Nanobody design against a DUF1876 protein

The target was a DUF1876 domain-containing protein from Amycolatopsis.

Target sequence: MTQQTRNWQFDVTMDHEPRRTRAQIVLRAPEGYEFSGVGLAHRSGPARVSGYLALGRAMSDLTEELLEAAMIELEVEADRVWSS

Starting nanobody, numbered sequentially along the chain: EVQLVESGGGLVQPGGSLRLSCAASGFTLSKYALAWFRQAPGKEREGVSGIDGLLGSTYYADSVKGRFTISSDNAKNTVYLQMNSLRPEDTAVYYCARGMPGTEDLLDPDYYAYWGKGTLVTVSS

Modelled complex:
């Protein structure tokens, strides 16, 4: 049996509110799990800049959610090992 | 799931003290910015105090400097606001909020995507 590549999907939404740009990223695992991040940036100067900042902040938030999920799984596995 | 639960509000006389708590779950405090905002009836929500969890720096609105102190306890995943020398104009619903660190203004509500439900503080004789 060979291991197969499993695809993950990003869904990115950009909303331009009156005072701020809001980015939301939803990451979907092939198993159906979802992770998300939200980023905000003030609308001053070029619209491209606030878009990049909002997206960057959404990516940072999503990254922390993924790392938190991984830390939880490692703690569960470590507890199982130490209990036996 | 990100959750922020404020507590510690109540009725207090002018000159008194209260300590607000914001219990956070679903994330690590040191990776984010946390701030207290307040909203009095008929007024816009205003920033009170913030802490950049990554850098450890703290910020205060001019109206509360010297009277309020923000702090955090990473072991309890909780942010506190110690409010001393309270005045009637401090009466408001106080909200805890989470945003990304390194934003231009930690007291600007436009940088906060996650909010608690608030706790009422009433300062009255």
């Amino acid at each position: 049996m060979t291991q197969q590549t499993r695809n993950w999907q990003f869904d990115v939404t950009m909303d331009h509110e009156p005072r701020r740009t809001r980015a939301q990223i939803v990451l979907r695992a092939p198993e159906g799990y979802e992770f998300s991040g939200v980023g905000l940036a003030h609308r001053s100067g070029p619209a491209r800049v606030s878009g990049y900042l909002a997206l960057g902040r959404a990516m940072s938030d999503l990254t922390e959610e993924l790392l938190e999920a991984a830390m939880i799984e490692l703690e569960v596995e470590a507890d199982r090992v130490w209990s036996s | 799931e990100v959750q922020l639960v404020e507590s510690g509000g109540g009725l207090v006389q002018p000159g008194g003290s209260l300590r607000l708590s914001c219990a956070a779950s679903g994330f690590t405090l040191s990776k984010y910015a946390l701030a207290w905002f307040r909203q009095a009836p008929g007024k816009e929500r205003e920033g009170v105090s913030g802490i950049d969890g990554l850098l450890g720096s703290t910020y205060y609105a001019d109206s509360v400097k010297g009277r309020f102190t923000i702090s955090s306890d990473n072991a309890k995943n909780t942010v506190y606001l110690q409010m001393n020398s309270l005045r009637p104009e401090d009466t408001a619903v106080y909200y805890c909020a989470r945003g990304m660190p390194g934003t231009e203004d930690l007291l600007d509500p436009d940088y906060y995507a996650y909010w608690g439900k608030g706790t009422l503080v009433t300062v009255s004789s």

All structures, and all verdicts on whether a change helped or hurt binding, were computed rather than measured.

The first candidate carried D110Y in CDR3, and its predicted affinity sank far below that of the starting design, which served as the template. D110 had formed a salt bridge with the target's R19, hydrogen-bonded through its backbone to R20 and rested against H42. The variant could not be placed reliably on the target. A bulky, neutral tyrosine cannot supply that salt bridge, a likely reason for the loss.

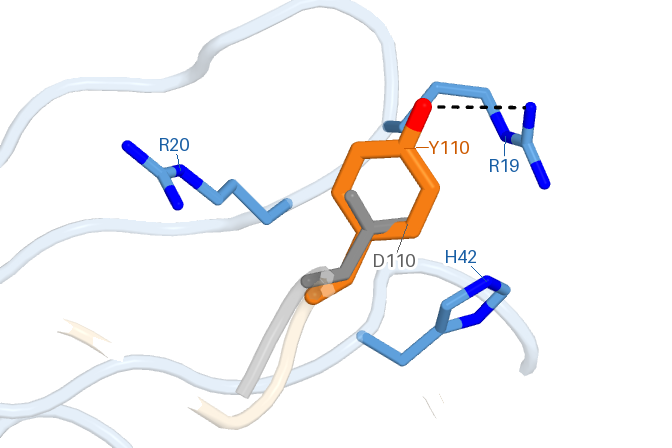
D110Y beside target R19, R20 and H42, with the old side chain gray, the new one orange and target residues blue. Each close-up shows one of several predicted models, with close polar atoms joined by dashes; the description keeps to bonds found in a majority of the models.

Applied to the template, D108R was predicted to disfavor binding. D108, also in CDR3, had only grazed the target's R19 and H42, and no dependable pose emerged with arginine there. A long, positive side chain so near R19 may have been repelled.

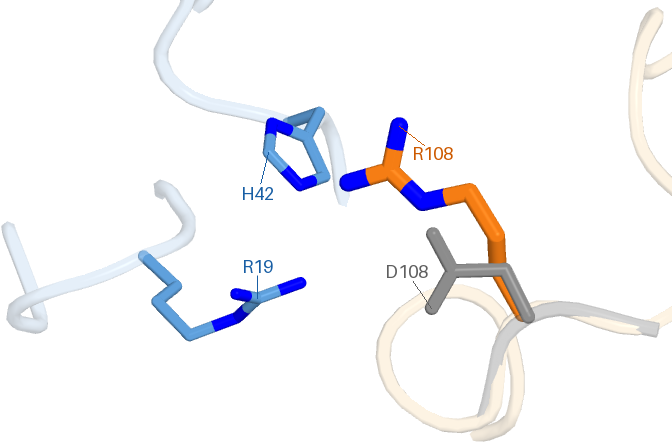
D108R near target R19 and H42, with the variant laid onto the earlier design's pose.

The next candidate combined G102W and Y114M in CDR3, and its modelled binding was judged far worse than the template's. G102 had lain at the edge of the target's R57, while Y114 had leaned on V38. The pair left the binding pose uncertain. Tryptophan might have crowded the loop and methionine might have replaced the ring poorly, but their effects could not be separated.

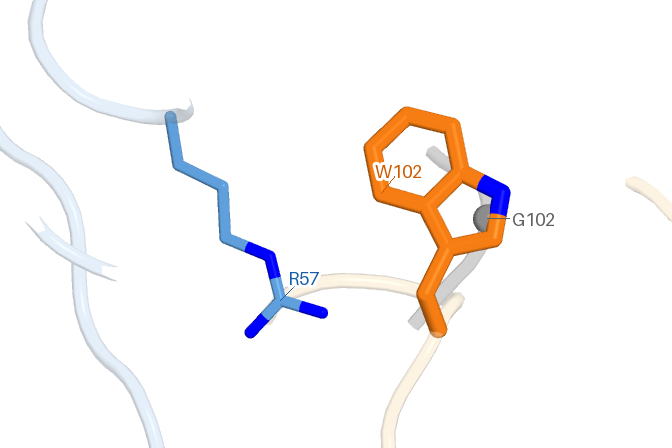
G102W and target R57.

Checked on its own in silico, G102I looked like a downgrade. Glycine had made only glancing contact with the target's R57, yet the isoleucine variant had no convincing placement. This suggested that glycine mattered for its small size or backbone freedom.

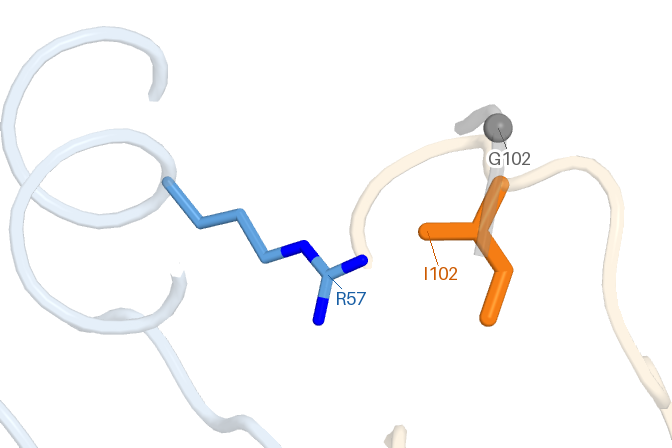
G102I and target R57.

With Y32I in CDR1 and Y112F in CDR3, binding was expected to fall far below the template's. Y32 had hydrogen-bonded to the target's D61 and lain against D61 and E64, whereas Y112 had just brushed R20 and L40. The resulting complex could not be modelled with confidence. Isoleucine offers nothing polar to those helical acids, making it the likelier culprit, though neither change was tested alone.

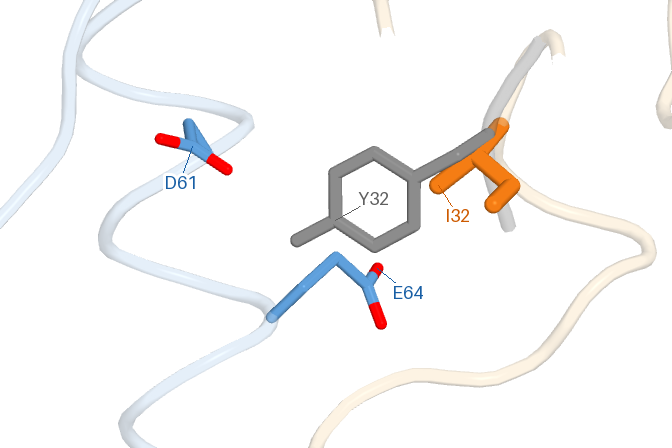
Y32I with target D61 and E64.

The nanobody with E104D and D110E, both in CDR3, was predicted to bind less avidly than the template. E104 had formed a salt bridge with the target's R57, and D110 another with R19. Both charges were preserved, but one side chain became shorter and the other longer, and no trustworthy pose resulted. Reach may therefore have mattered as well as charge at one or both positions.

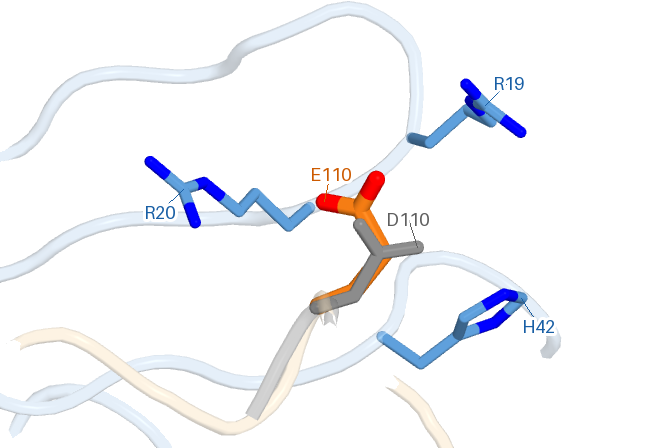
D110E with target R19, R20 and H42.

Pairing E104D with A113D probably lowered affinity relative to the template. Besides shortening the partner of the target's R57, this put a charge on a CDR3 position that had nestled against V38 and L40. How the variant would sit was unclear. Aspartate is a poor match for such hydrophobic neighbors, although E104D could equally have caused the decline.

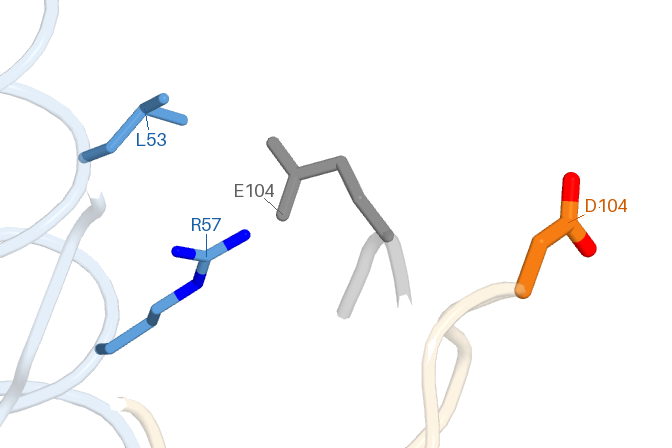
E104D near target L53 and R57, with the variant laid onto the earlier design's pose.

Together, the CDR3 changes M100N and Y111F favored binding in the predictions. M100 had lain along the target helix at R57, S60 and D61. N100 stayed against R57 and added hydrogen bonds to the backbone of V38 and L40, as an amide is well suited to do at an exposed strand edge. Y111 had contacted H42, while F111 spread over R20, A41 and H42.

Elsewhere, the nanobody's K31 and D108 gained salt bridges to the target's E64 and R19 respectively, and the G102 backbone hydrogen-bonded to R57. The nanobody lost T28's hydrogen bond to E68, E104's salt bridge to R57 and A113's contact with L40. With so much shifting, neither change could take sole credit. This candidate became the template.

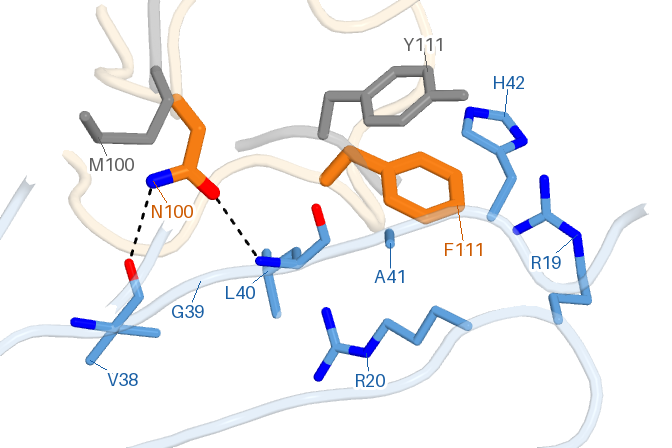
M100N and Y111F with target R19, R20, V38, G39, L40, A41 and H42.

The G102Y candidate was compared with the new template, and its predicted binding was judged worse. Tyrosine kept the backbone hydrogen bond that glycine made to the target's R57, so the contacts did not explain the result. As with tryptophan and isoleucine, the loop may have been ill suited to a large side chain here.

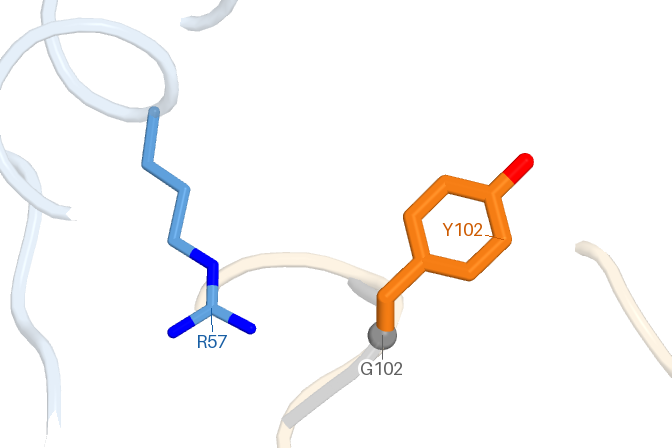
G102Y and target R57.

In silico, D108A with F111L looked like an upgrade. A108 gave up the salt bridge to the target's R19 and only skimmed H42. L111 kept the phenylalanine's contacts with A41 and H42 but exchanged R20 for L40, plausibly a better partner for an aliphatic side chain. The nanobody's T28 regained its hydrogen bond to E68, T103 settled against R57 and E104 hydrogen-bonded to the H42 backbone, while G102 lost its bond to R57. The salt bridge from position 108 thus appeared dispensable, though the gain could not be assigned to either change. Both were carried into the template.

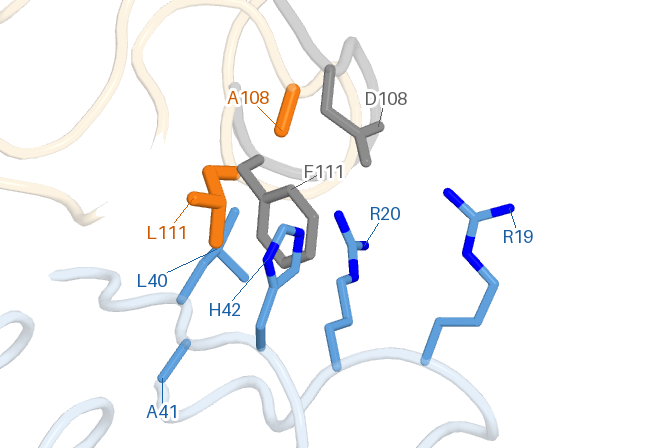
F111L and D108A with target R19, R20, L40, A41 and H42.

Once T103V and Y114S were introduced into CDR3, binding was expected to drop sharply relative to the template. Valine lay against the target's R57 just as threonine had, but without a hydroxyl. Y114 had by then been only lightly touching V38 and D61, and serine made no lasting contact. E104 also lost its hydrogen bond to the H42 backbone. These modest differences hardly explained so large a fall, and one of the original side chains may have been supporting the loop's shape.

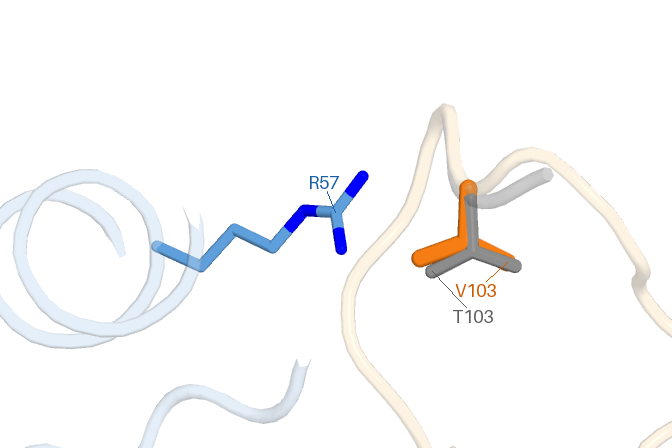
T103V and target R57.

The nanobody with E104R was predicted to bind far less avidly than the template. In that template, E104 had both hydrogen-bonded to the backbone of the target's H42 and formed a salt bridge with R57. Arginine held no stable contact with the target. Reversing the charge removed an attraction and probably introduced repulsion from R57.

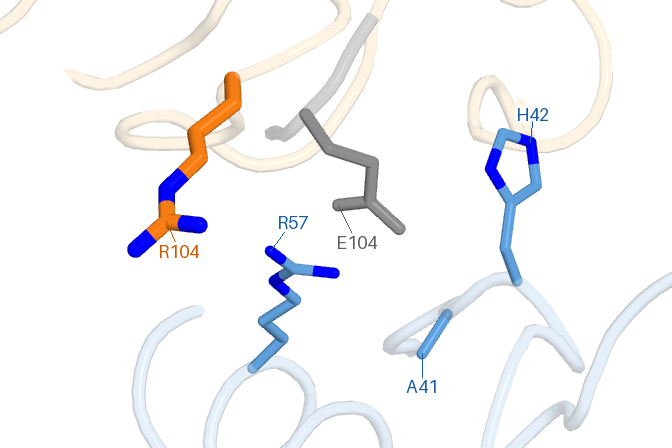
E104R with target A41, H42 and R57.

With Y32D and L111I, the modelled affinity sank far below the template's. Y32 had been hydrogen-bonded to the target's D61, and L111 had covered L40, A41 and H42. No credible arrangement was found for the variant. Aspartate would bring negative charge to an already acidic helix, and isoleucine's branch near the backbone might fit the strand less well than leucine. Either could have contributed.

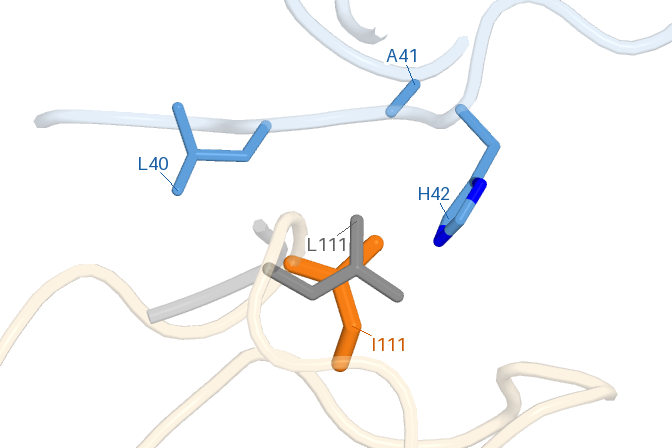
L111I with target L40, A41 and H42.

Applied alone to the template, Y32R was predicted to favor binding. The tyrosine's hydrogen bond and contact with the target's D61 gave way to a salt bridge with E68, further along the same helix. The design improved even though E104 lost its hydrogen bond to the H42 backbone. A long, positive side chain seemed to complement this acidic face in a way that isoleucine and aspartate could not. R32 joined the template.

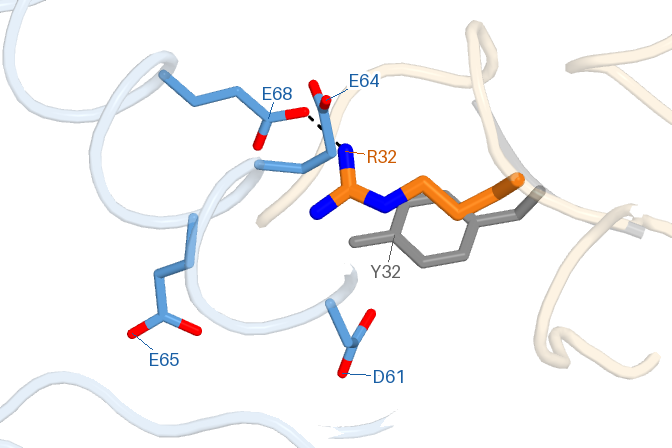
Y32R with target D61, E64, E65 and E68.

The candidate carrying N100L and T103Q was judged far worse than the template in computed binding. L100 touched the target's G39, R57 and D61 but could not make asparagine's hydrogen bonds to the V38 and L40 backbone. Q103 failed to hold threonine's contact with R57. New contacts from the nanobody's K31 and R32 to E64, and from Y114 to V38, did not compensate. The result was consistent with a preference for an amide at 100 over hydrophobic leucine or methionine, although T103Q clouded the comparison.

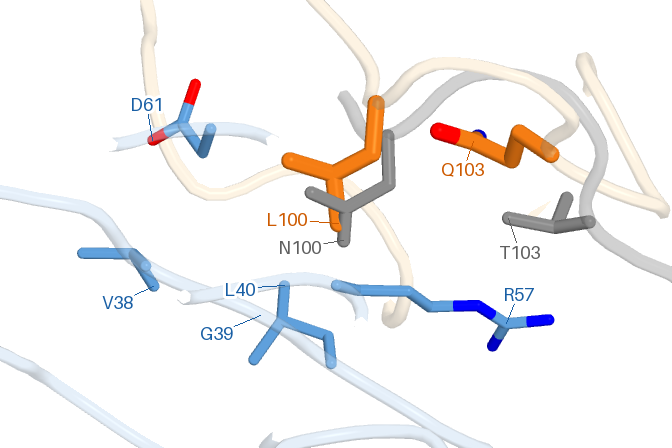
N100L and T103Q with target V38, G39, L40, R57 and D61.

Checked in silico, R32G with Y114R looked like a major downgrade. Glycine lost the salt bridge to the target's E68 and made no persistent contact in its place. R114 formed a salt bridge with D61, which tyrosine had merely skirted, while the nanobody's R98 switched from D61 to E64. K31 lost its contact with E64, and N100 lost its hydrogen bond to V38 while gaining a backbone bond to R57. The new arginine appeared to displace an existing partner of D61, leaving little to offset the loss of R32.

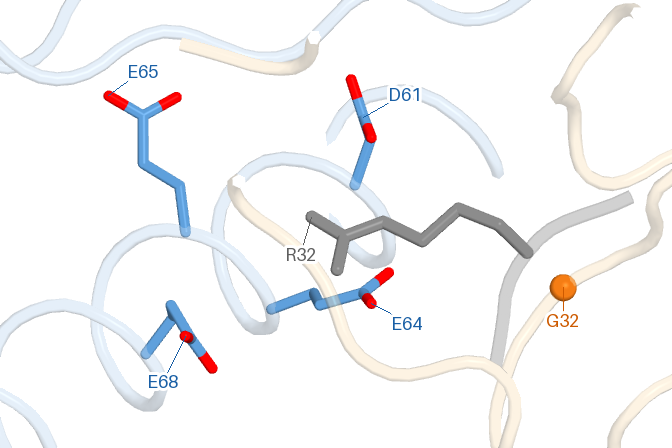
R32G with target D61, E64, E65 and E68.

With T103E, binding was expected to decrease relative to the template. Glutamate preserved threonine's contact with the target's R57 and added a salt bridge to it, so the contacts alone did not account for the decline. The nanobody's E104 already paired with R57, and a second acid may have added little. Given the valine and glutamine variants too, threonine's combination of small size and a hydroxyl may have suited this spot.

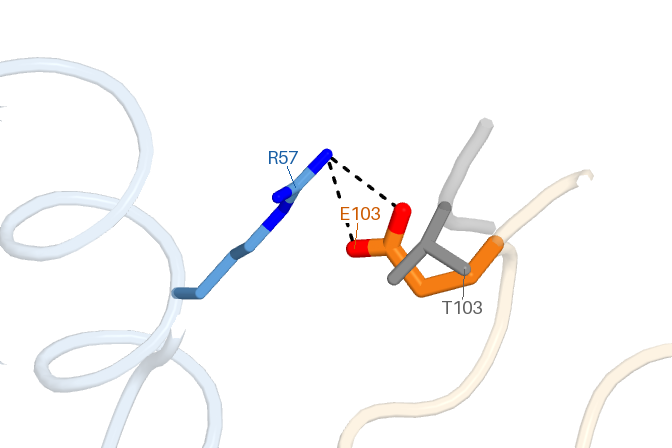
T103E and target R57.

The best design overall was the template established by Y32R. It differed from the start by Y32R, M100N, D108A and Y111L and was predicted to bind far better, with moderate confidence in its modelled interface.

Final nanobody: EVQLVESGGGLVQPGGSLRLSCAASGFTLSKRALAWFRQAPGKEREGVSGIDGLLGSTYYADSVKGRFTISSDNAKNTVYLQMNSLRPEDTAVYYCARGNPGTEDLLAPDLYAYWGKGTLVTVSS

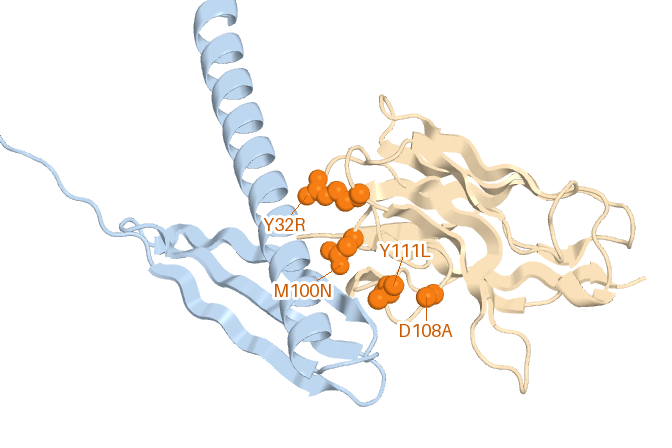
The whole final complex, with the target pale blue, the nanobody pale orange and side chains that differ from the start as orange spheres.

Taken together, the predictions favored a nanobody that met the target's acidic helix with positive charge. R32 paired with the target's E68 and R98 with D61, supported by the nanobody's T28 hydrogen-bonding to E68 and K31 resting on E64. The target's arginines called for acids, with glutamate at nanobody position 104 reaching R57 and H42, and aspartate at 110 engaging R19 and, through its backbone, R20. Along the target's strand, the preferred design used asparagine at 100 to hydrogen-bond to the V38 and L40 backbone, leucine at 111 to cover L40, A41 and H42, and alanine at 113 against V38.

The predictions also favored keeping the nanobody's G102 and T103, and accommodated alanine at 108. They argued against large side chains at 102, arginine at 104 or 108, and tyrosine at 110. Less certainly, because the changes came in pairs, they discouraged altering the length of the acids at 104 and 110, putting an acid at 32 or 113, and replacing Y114. An extra salt bridge to a target residue that already had a partner was no guarantee of better predicted binding.